Designing a minibinder against a phage terminase small subunit

A mostly helical surface that mixes hydrophobic side chains with acidic ones poses a chemical problem: a binder must cover the greasy parts without stranding polar groups away from water. Here that surface belongs to the phage terminase small subunit from Morganella morganii, and the binder is a 64-residue protein with two helices.

Target sequence: IMGGSIFRRHVMRVSAQQDAQQRNPQTQTGTAYTQMTLMMNADRRRLKRIQSFERKAAVKREMLPNYAPWVGGILASGRGQQDDVLMRVMLWRIDAGDFNGALDIADYALRHGLKMPENHTRTTGCAIAEEIADMAEKMYAAKTPVPLDVLTRTLSL

Starting binder: NRISDEEYEAYRQAMREALAEARRLTEEAEANGLSDELLERIDAAEREFFRVLRELARAYWGDR

Predicted structure:
């Protein structure tokens, strides 16, 4: 399916939609999901070599567009199956300062009871709220205020 | 959930009040100009919103 990047992104979006409609909600299996997991694991290994939060955030901003079609497909057609790729993209969006993009995922995750990838001892709602609050505090310390519409959306969760 | 509906609403009301204060001060700044004092008050209101959010998260959703 090699063509221009627009074609590849469309195929990824359609693949996510089909996987979301067909995948058993009780498992994380599926060819498309497996391929996304492999891509994410490679990106996670790259991030592990970076020590600075700010440099990690910059790299996450570079990586996030590659996941946007998957996220769009899952949010449009997903039936609440557990999706660790989706949940990590949510966290990366917070770290990258994309609160609205993170909240799009959070709305879906809370409606469907999805769990965090590595921390089953915190509920998903608690983890989301704490990560947003922590990143917001970093932004205020850096004199980069969080937009008021983000506060409004956070309240509506 | 580890809190009552009344306790839950109290947290949410505190968040609404902090947001309303931040909005009010932002509107004042747009109308009359931003001062260092007004900026500090806006920041304080927004940080209060997130402080209450963290507290609610631990009381409502969290076990830890």
């Amino acid at each position: 399916i090699m063509g221009g990047s627009i074609f590849r992104r469309h195929v990824m979006r359609v693949s996510a939609q089909q996987d979301a409609q067909q995948r058993n909600p009780q498992t994380q299996t599926g060819t498309a999901y497996t391929q996304m997991t492999l891509m994410m694991n490679a990106d996670r290994r790259r991030l592990k070599r970076i020590q600075s939060f700010e440099r990690k955030a910059a790299v996450k901003r570079e990586m996030l567009p590659n996941y946007a079609p998957w996220v769009g497909g899952i949010l449009a057609s997903g039936r609440g199956q557990q999706d660790d790729v989706l949940m990590r993209v949510m966290l990366w969006r917070i770290d990258a300062g994309d609160f609205n993009g993170a909240l799009d995922i959070a709305d879906y995750a809370l409606r469907h009871g999805l769990k965090m990838p590595e921390n089953h001892t915190r509920t998903t709602g608690c983890a989301i709220a704490e990560e947003i609050a922590d990143m917001a505090e970093k932004m205020y310390a850096a004199k980069t205020p969080v937009p008021l519409d983000v506060l409004t959306r956070t309240l509506s969760l | 959930n580890r809190i009552s509906d009344e306790e839950y609403e109290a947290y949410r009301q505190a968040m609404r009040e902090a947001l309303a204060e931040a909005r009010r001060l932002t509107e004042e700044a747009e109308a009359n100009g931003l001062s260092d004092e007004l900026l500090e008050r806006i920041d304080a209101a927004e940080r209060e919103f997130f402080r209450v959010l963290r507290e609610l998260a631990r009381a409502y959703w969290g076990d830890r």

Every structure and binding effect described here is computed rather than measured. Each trial modifies the best design so far and is compared with it. All substitutions are in the binder, and every residue numbered above 100 belongs to the target.

Trial 1. Would you keep the p.Ser4Thr variant or drop it? Prediction: either way, as binding hardly shifts. Position 4 lies in a loop near the binder's N-terminus, where neither serine nor threonine makes lasting contact with the target. The starting design stays.

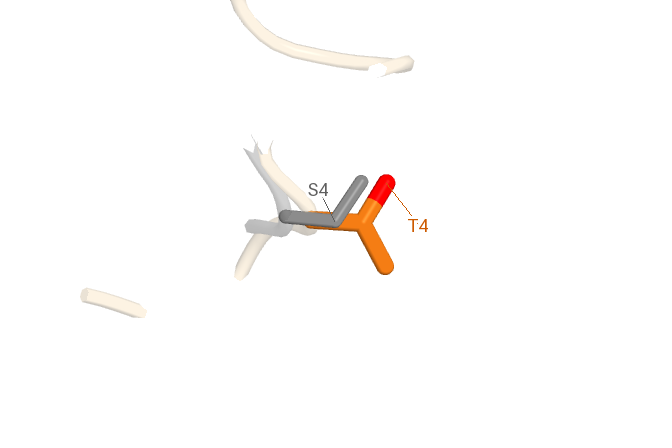
The p.Ser4Thr site, with the old side chain gray and the new one orange; target residues, blue in these close-ups, are too distant to appear here. Dashes in these pictures mark polar contacts in a single prediction; the text follows the consensus of the predictions, so the two can differ.

Trial 2. In which direction do p.Arg54Asn and p.Gly62Asn together shift affinity? Prediction: sharply downward. In helix 2, Arg54 lies against target Ala133 and forms a salt bridge with Asp134, while loop residue Gly62 grazes Cys126. The variant cannot be placed reliably on the target. Short, neutral asparagine cannot reproduce the salt bridge, but the loss of a flexible glycine may also matter.

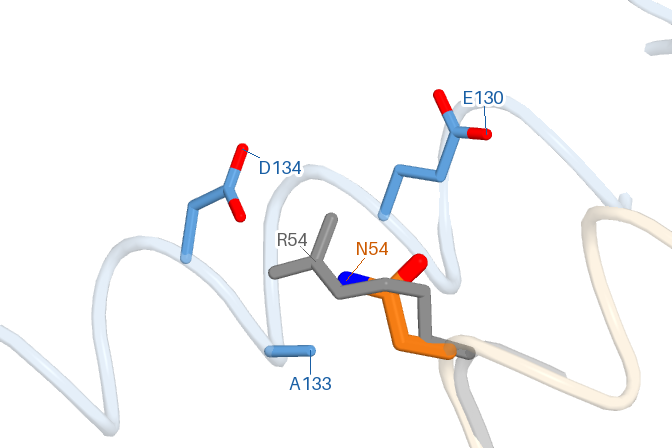
The p.Arg54Asn site with target Glu130, Ala133 and Asp134.

Trial 3. Would p.Phe49Ala tighten or loosen the grip on the target? Prediction: loosen it greatly. From helix 2, Phe49 covers target Leu151, Thr154 and Leu155. With alanine, no dependable binding arrangement emerges, probably because a methyl group leaves bare the hydrophobic patch that the ring buries.

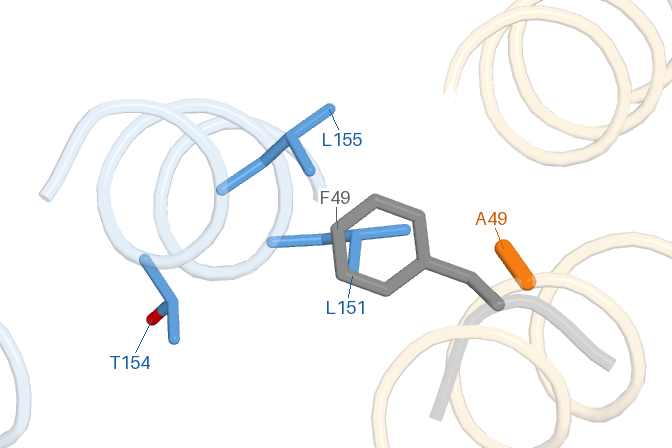
The p.Phe49Ala site with target Leu151, Thr154 and Leu155.

Trial 4. Would you keep or drop a variant with p.Arg16Gly and p.Phe50Trp? Prediction: drop it; binding suffers. Phe50, in helix 2, nestles among target Ile132, Ala133, Ala136, Tyr140, Val146 and Leu151. Tryptophan trades Tyr140 and Val146 for Val150 and Thr154, and binder Thr26 loses target Leu148. Position 16 only brushes Leu155 before and after. The larger ring may fit less well, or glycine may destabilize helix 1.

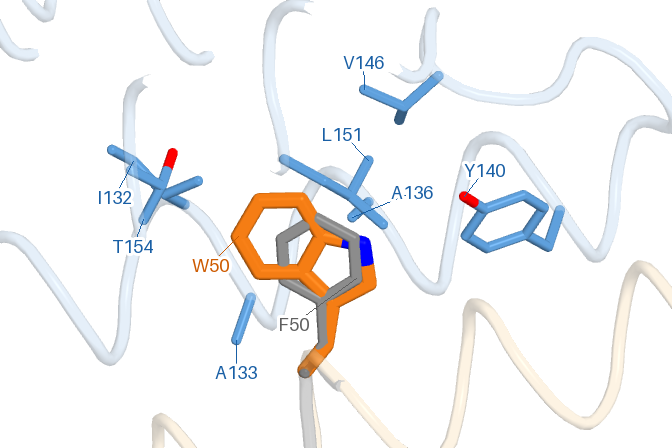
The p.Phe50Trp site with target Ile132, Ala133, Ala136, Tyr140, Val146, Leu151 and Thr154.

Trial 5. Which way does affinity move with p.Glu46Gly and p.Phe50Tyr? Prediction: downward. Glu46, in helix 2, hydrogen-bonds to target Tyr140 and rests against it, Leu148 and Leu151. Glycine retains only faint contact with Tyr140 and Leu151. Tyr50 keeps the phenylalanine's neighbors except Val146. Losing the glutamate is a plausible cause, though a hydroxyl in a hydrophobic pocket could contribute.

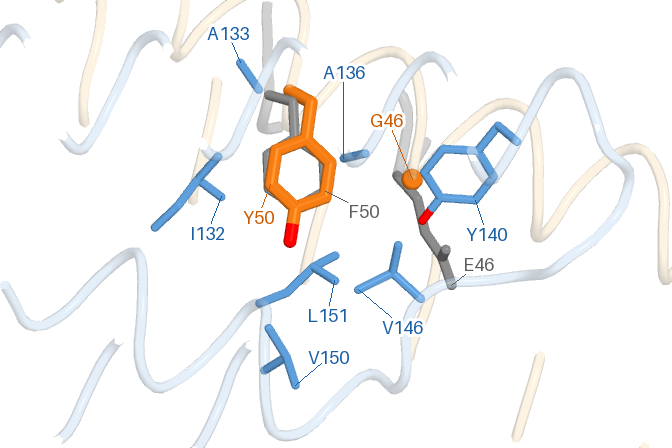
The p.Phe50Tyr and p.Glu46Gly sites, with target residues including Ile132, Tyr140, Val146 and Leu151.

Trial 6. Would p.Arg47His with p.Phe50Leu tighten or loosen the grip? Prediction: loosen it considerably. Arg47, in helix 2, forms a salt bridge with target Glu137 and leans on Tyr140. The modelled complex becomes too uncertain to assign new contacts. Histidine is shorter and mostly uncharged, and leucine offers less surface than phenylalanine, so either could be responsible.

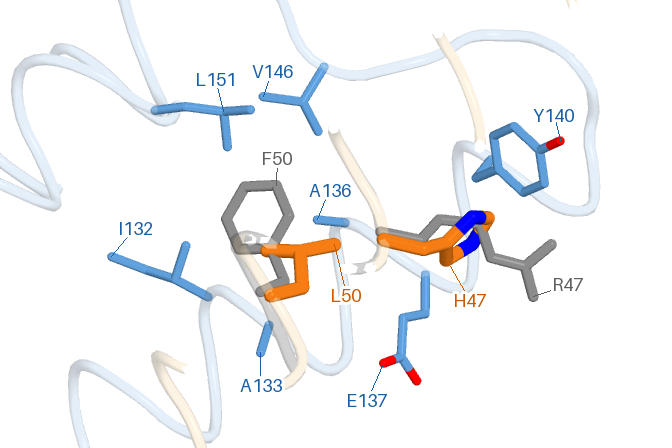
The p.Phe50Leu and p.Arg47His sites, with target residues including Ala136, Glu137, Tyr140 and Leu151.

Trial 7. Is a variant with p.Phe50Leu and p.Leu53Gln one to keep or drop? Prediction: drop it; binding suffers badly. Leu53, a turn beyond Phe50, sits against target Ala129 and Thr154. Again the binder finds no convincing position. Glutamine brings a polar amide to a largely nonpolar contact, which may be costly. Leu50 recurs from trial 6, making it suspect, but neither trial isolates it.

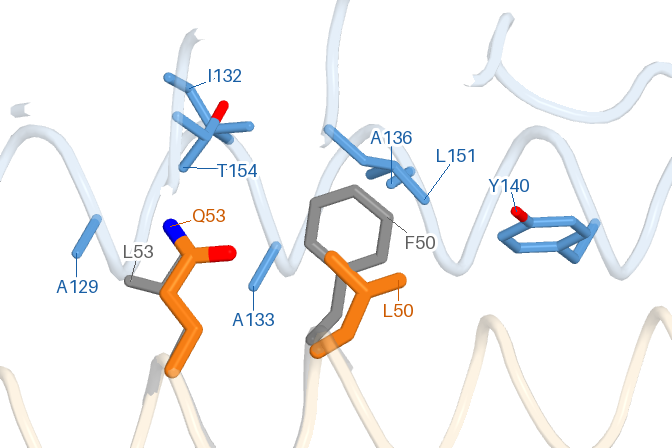
The p.Phe50Leu and p.Leu53Gln sites, with target residues including Ala129, Ile132, Tyr140 and Thr154.

Trial 8. In which direction does p.Leu19Tyr shift affinity? Prediction: sharply upward. From helix 1, Leu19 reaches only target Leu151, whereas tyrosine spans Leu148, Leu151 and Thr152. Binder Arg23 exchanges its hydrogen bond to Thr152 for contact with Leu148, and binder Leu39 gains Lys143 and Pro145. Binder Glu46 and Trp61 lose Leu148 and Cys126, respectively. Broader coverage by the ring probably outweighs those losses. This becomes the best design so far.

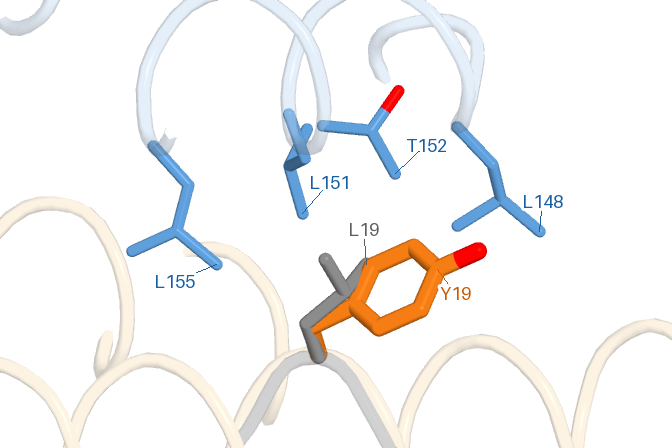
The p.Leu19Tyr site with target Leu148, Leu151, Thr152 and Leu155.

Trial 9. Would p.Leu56Tyr tighten or loosen the grip? Prediction: tighten it. Leu56, in helix 2, has no persistent target contact, while the longer tyrosine just reaches Leu157, at the end of the target sequence. So light a touch does not fully explain the gain. Tyr56 is carried forward with Tyr19.

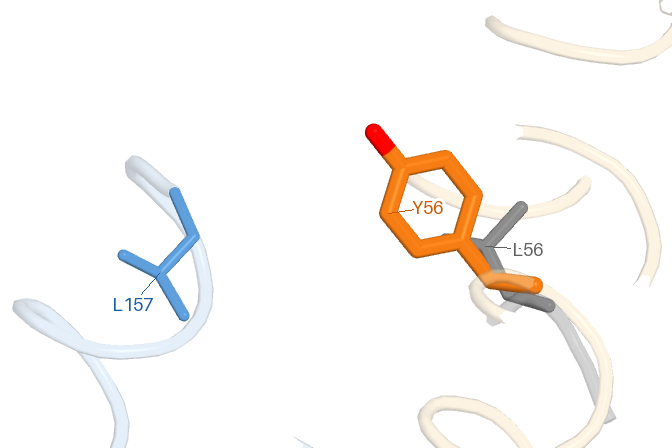
The p.Leu56Tyr site with target Leu157.

Trial 10. Would you keep the p.Phe50Val variant or drop it? Prediction: drop it; binding is much weaker. Phe50 now contacts target Ile132, Ala133, Ala136, Tyr140 and Leu151, and valine yields no trustworthy complex. Small and branched near the backbone, it probably underfills the pocket and suits the helix poorly. Because this substitution comes alone, it shows that position 50 matters in its own right.

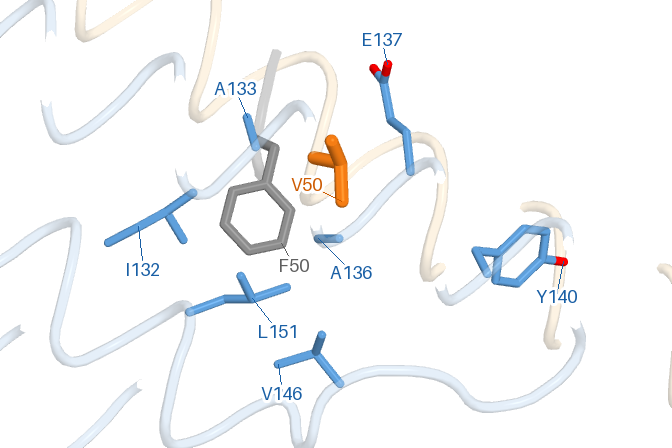
The p.Phe50Val site, with target residues including Ile132, Ala133, Ala136, Tyr140 and Leu151.

Trial 11. Which way does p.Leu53Phe move affinity? Prediction: steeply downward. Leucine fits against target Ala129 and Thr154, but with phenylalanine the binder's placement is unresolved. The rigid ring may crowd a close approach between helices. Together with the glutamine variant, this suggests that the position needs both nonpolar character and moderate size.

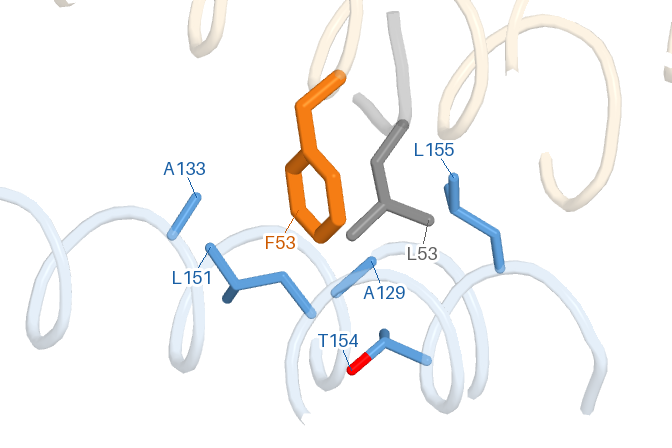
The p.Leu53Phe site, with target residues including Ala129, Ala133 and Thr154.

Trial 12. Would p.Arg23Met with p.Glu46Arg tighten or loosen the grip? Prediction: loosen it greatly. Arg23, in helix 1, rests on target Leu148. Glu46 now hydrogen-bonds to Tyr140 and the Val146 backbone, and also lies against Pro145 and Leu151. No reliable complex remains. Arginine cannot accept hydrogen bonds as a carboxylate does, which is a likely cause, although Met23 may share the blame.

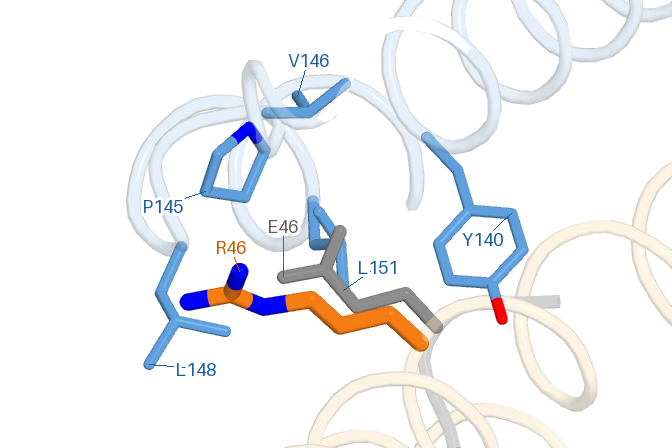
The p.Glu46Arg site with target Tyr140, Pro145, Val146, Leu148 and Leu151.

Trial 13. Would you keep or drop p.Arg12Phe? Prediction: drop it; binding suffers severely. Arg12, in helix 1, lies along target Leu155 and hydrogen-bonds to its backbone. The phenylalanine variant settles into no clear binding position. Its ring cannot donate a hydrogen bond, and hydrophobic contact apparently does not compensate.

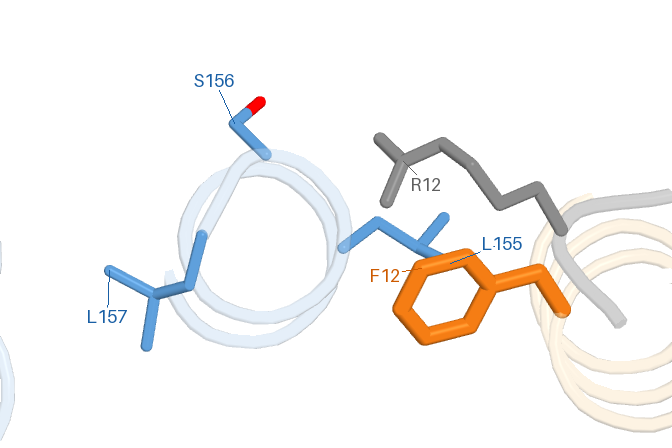
The p.Arg12Phe site with target Leu155, Ser156 and Leu157.

Trial 14. In which direction do p.Ile42Leu and p.Arg58His, both in helix 2, shift affinity? Prediction: downward. Position 42 touches target Pro145 with either side chain, while Arg58's salt bridge to Glu130 becomes a hydrogen bond from histidine. Elsewhere, binder Tyr19 switches from packing to hydrogen bonding with Thr152, Phe50 regains Val146, and Glu46 loses Pro145. Weaker charge pairing may explain the decline, but Leu42 cannot be excluded.

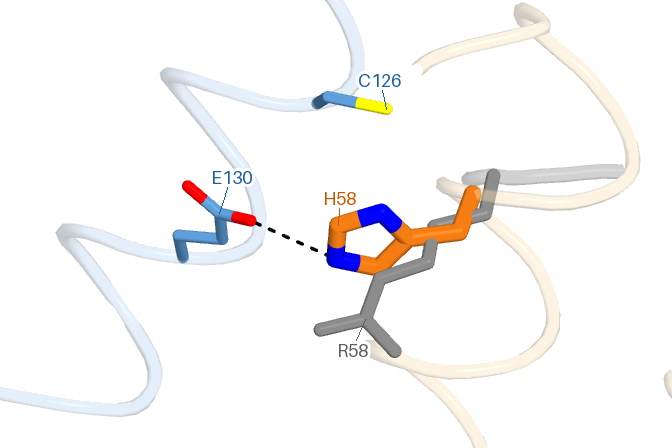
The p.Arg58His site with target Cys126 and Glu130.

Trial 15. Would p.Arg12Lys with p.Asp43Phe tighten or loosen the grip? Prediction: tighten it. Lysine preserves the hydrogen bond to the target's Leu155 backbone and adds one to that of Leu157. In helix 2, Asp43 touches only Tyr140, whereas phenylalanine also spreads over the loop residues Lys143, Thr144 and Pro145. Binder Glu40 gains a salt bridge to Lys143, Arg16 settles against Leu155, and Phe50 reaches Val146. Either the added hydrogen bond or the wider ring contact could help, and both substitutions are carried forward.

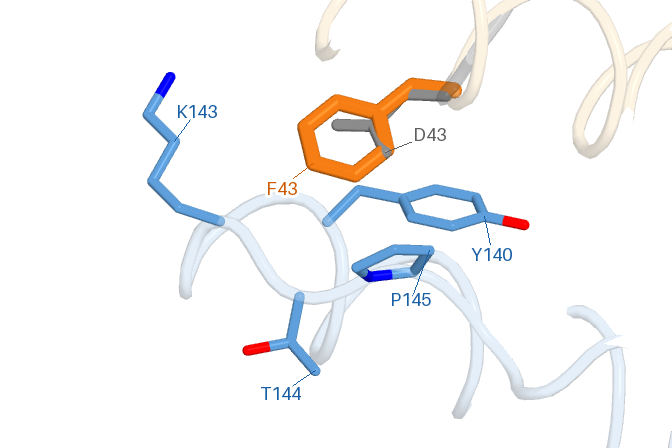
The p.Asp43Phe site with target Tyr140, Lys143, Thr144 and Pro145.

Trial 16. Is p.Lys12Pro one to keep or drop? Prediction: drop it; binding weakens greatly. Proline gives up lysine's backbone hydrogen bonds and merely skims target Leu155. Binder Tyr56 loses the hydrogen bond it now makes to the Leu157 backbone, Trp61 loses Leu157, and Leu39 loses Lys143. Like phenylalanine, proline lacks a donor, which suggests a shared cause; it may also distort helix 1.

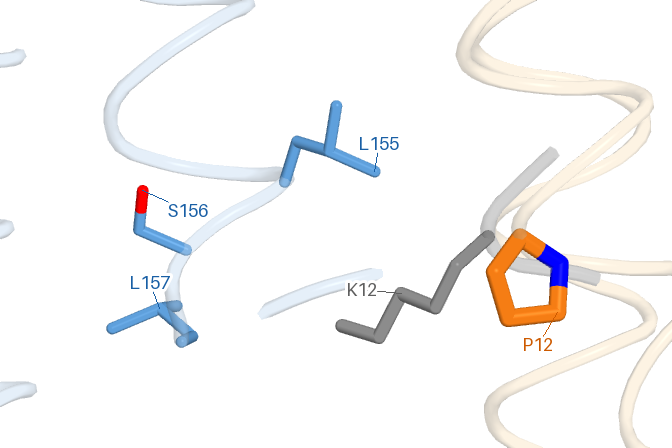
The p.Lys12Pro site with target Leu155, Ser156 and Leu157.

Trial 17. Which way does p.Glu46Trp shift affinity? Prediction: downward. Tryptophan still contacts target Tyr140, Pro145, Val146 and Leu151, but lacks glutamate's hydrogen bonds to Tyr140 and the Val146 backbone. Binder Leu39 and Glu40 lose Lys143 and Phe43 loses Thr144, although Arg54 gains a salt bridge to Glu137. As the glycine and arginine variants also suggest, the carboxylate seems hard to replace.

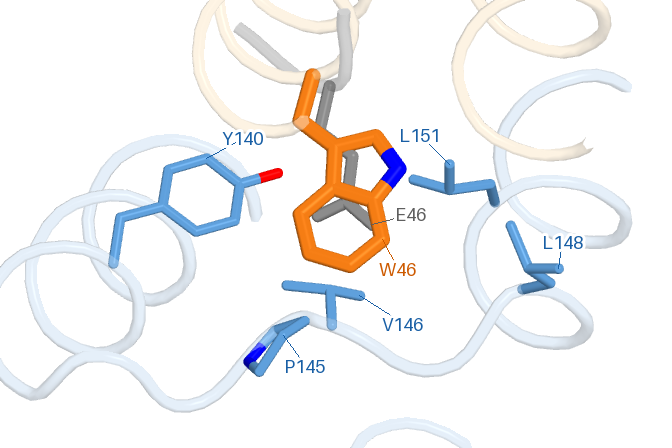
The p.Glu46Trp site with target Tyr140, Pro145, Val146, Leu148 and Leu151.

The best design overall comes from trial 15 and carries p.Arg12Lys, p.Leu19Tyr, p.Asp43Phe and p.Leu56Tyr. Its interface is modelled with confidence, and its predicted binding is far stronger than that of the start.

Final binder: NRISDEEYEAYKQAMREAYAEARRLTEEAEANGLSDELLERIFAAEREFFRVLREYARAYWGDR

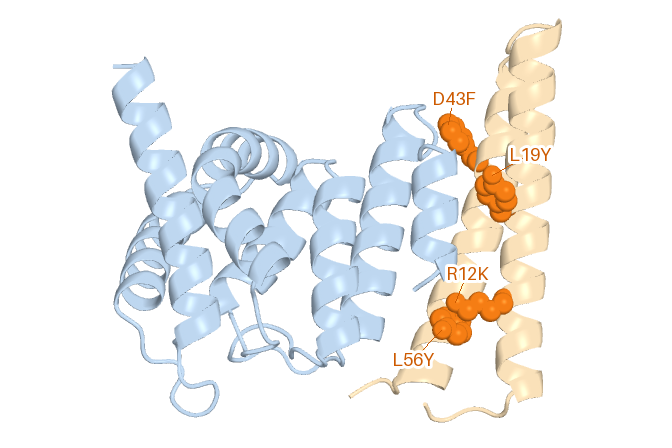
The final complex, with the target pale blue, the binder pale orange and side chains that differ from the start as orange spheres.

For this target, the predictions favor a hydrophobic center made of binder Phe49, Phe50 and Leu53, set against the target's Ala129 to Ala136 and Leu151 to Leu155 stretches. They favor aromatic rings around it: Tyr19 over target Leu148 and Leu151, Tyr56 beside Leu157 and, less certainly because it is never tested alone, Phe43 over Tyr140 and the adjoining loop.

The preferred polar anchors are a positively charged donor at binder position 12, facing the backbone at the target's end, and glutamate at 46, bonding to target Tyr140 and Val146. Binder arginines at 47 and 54 pair with target Glu137 and Asp134 and seem worth retaining, as does Arg58, although all three are replaced only in paired substitutions and Arg58 lacks its salt bridge in the final model. The predictions advise against shrinking the rings at 49 or 50, placing a bulky ring at 53, and trading the hydrogen bonds at 12 or 46 for hydrophobic surface.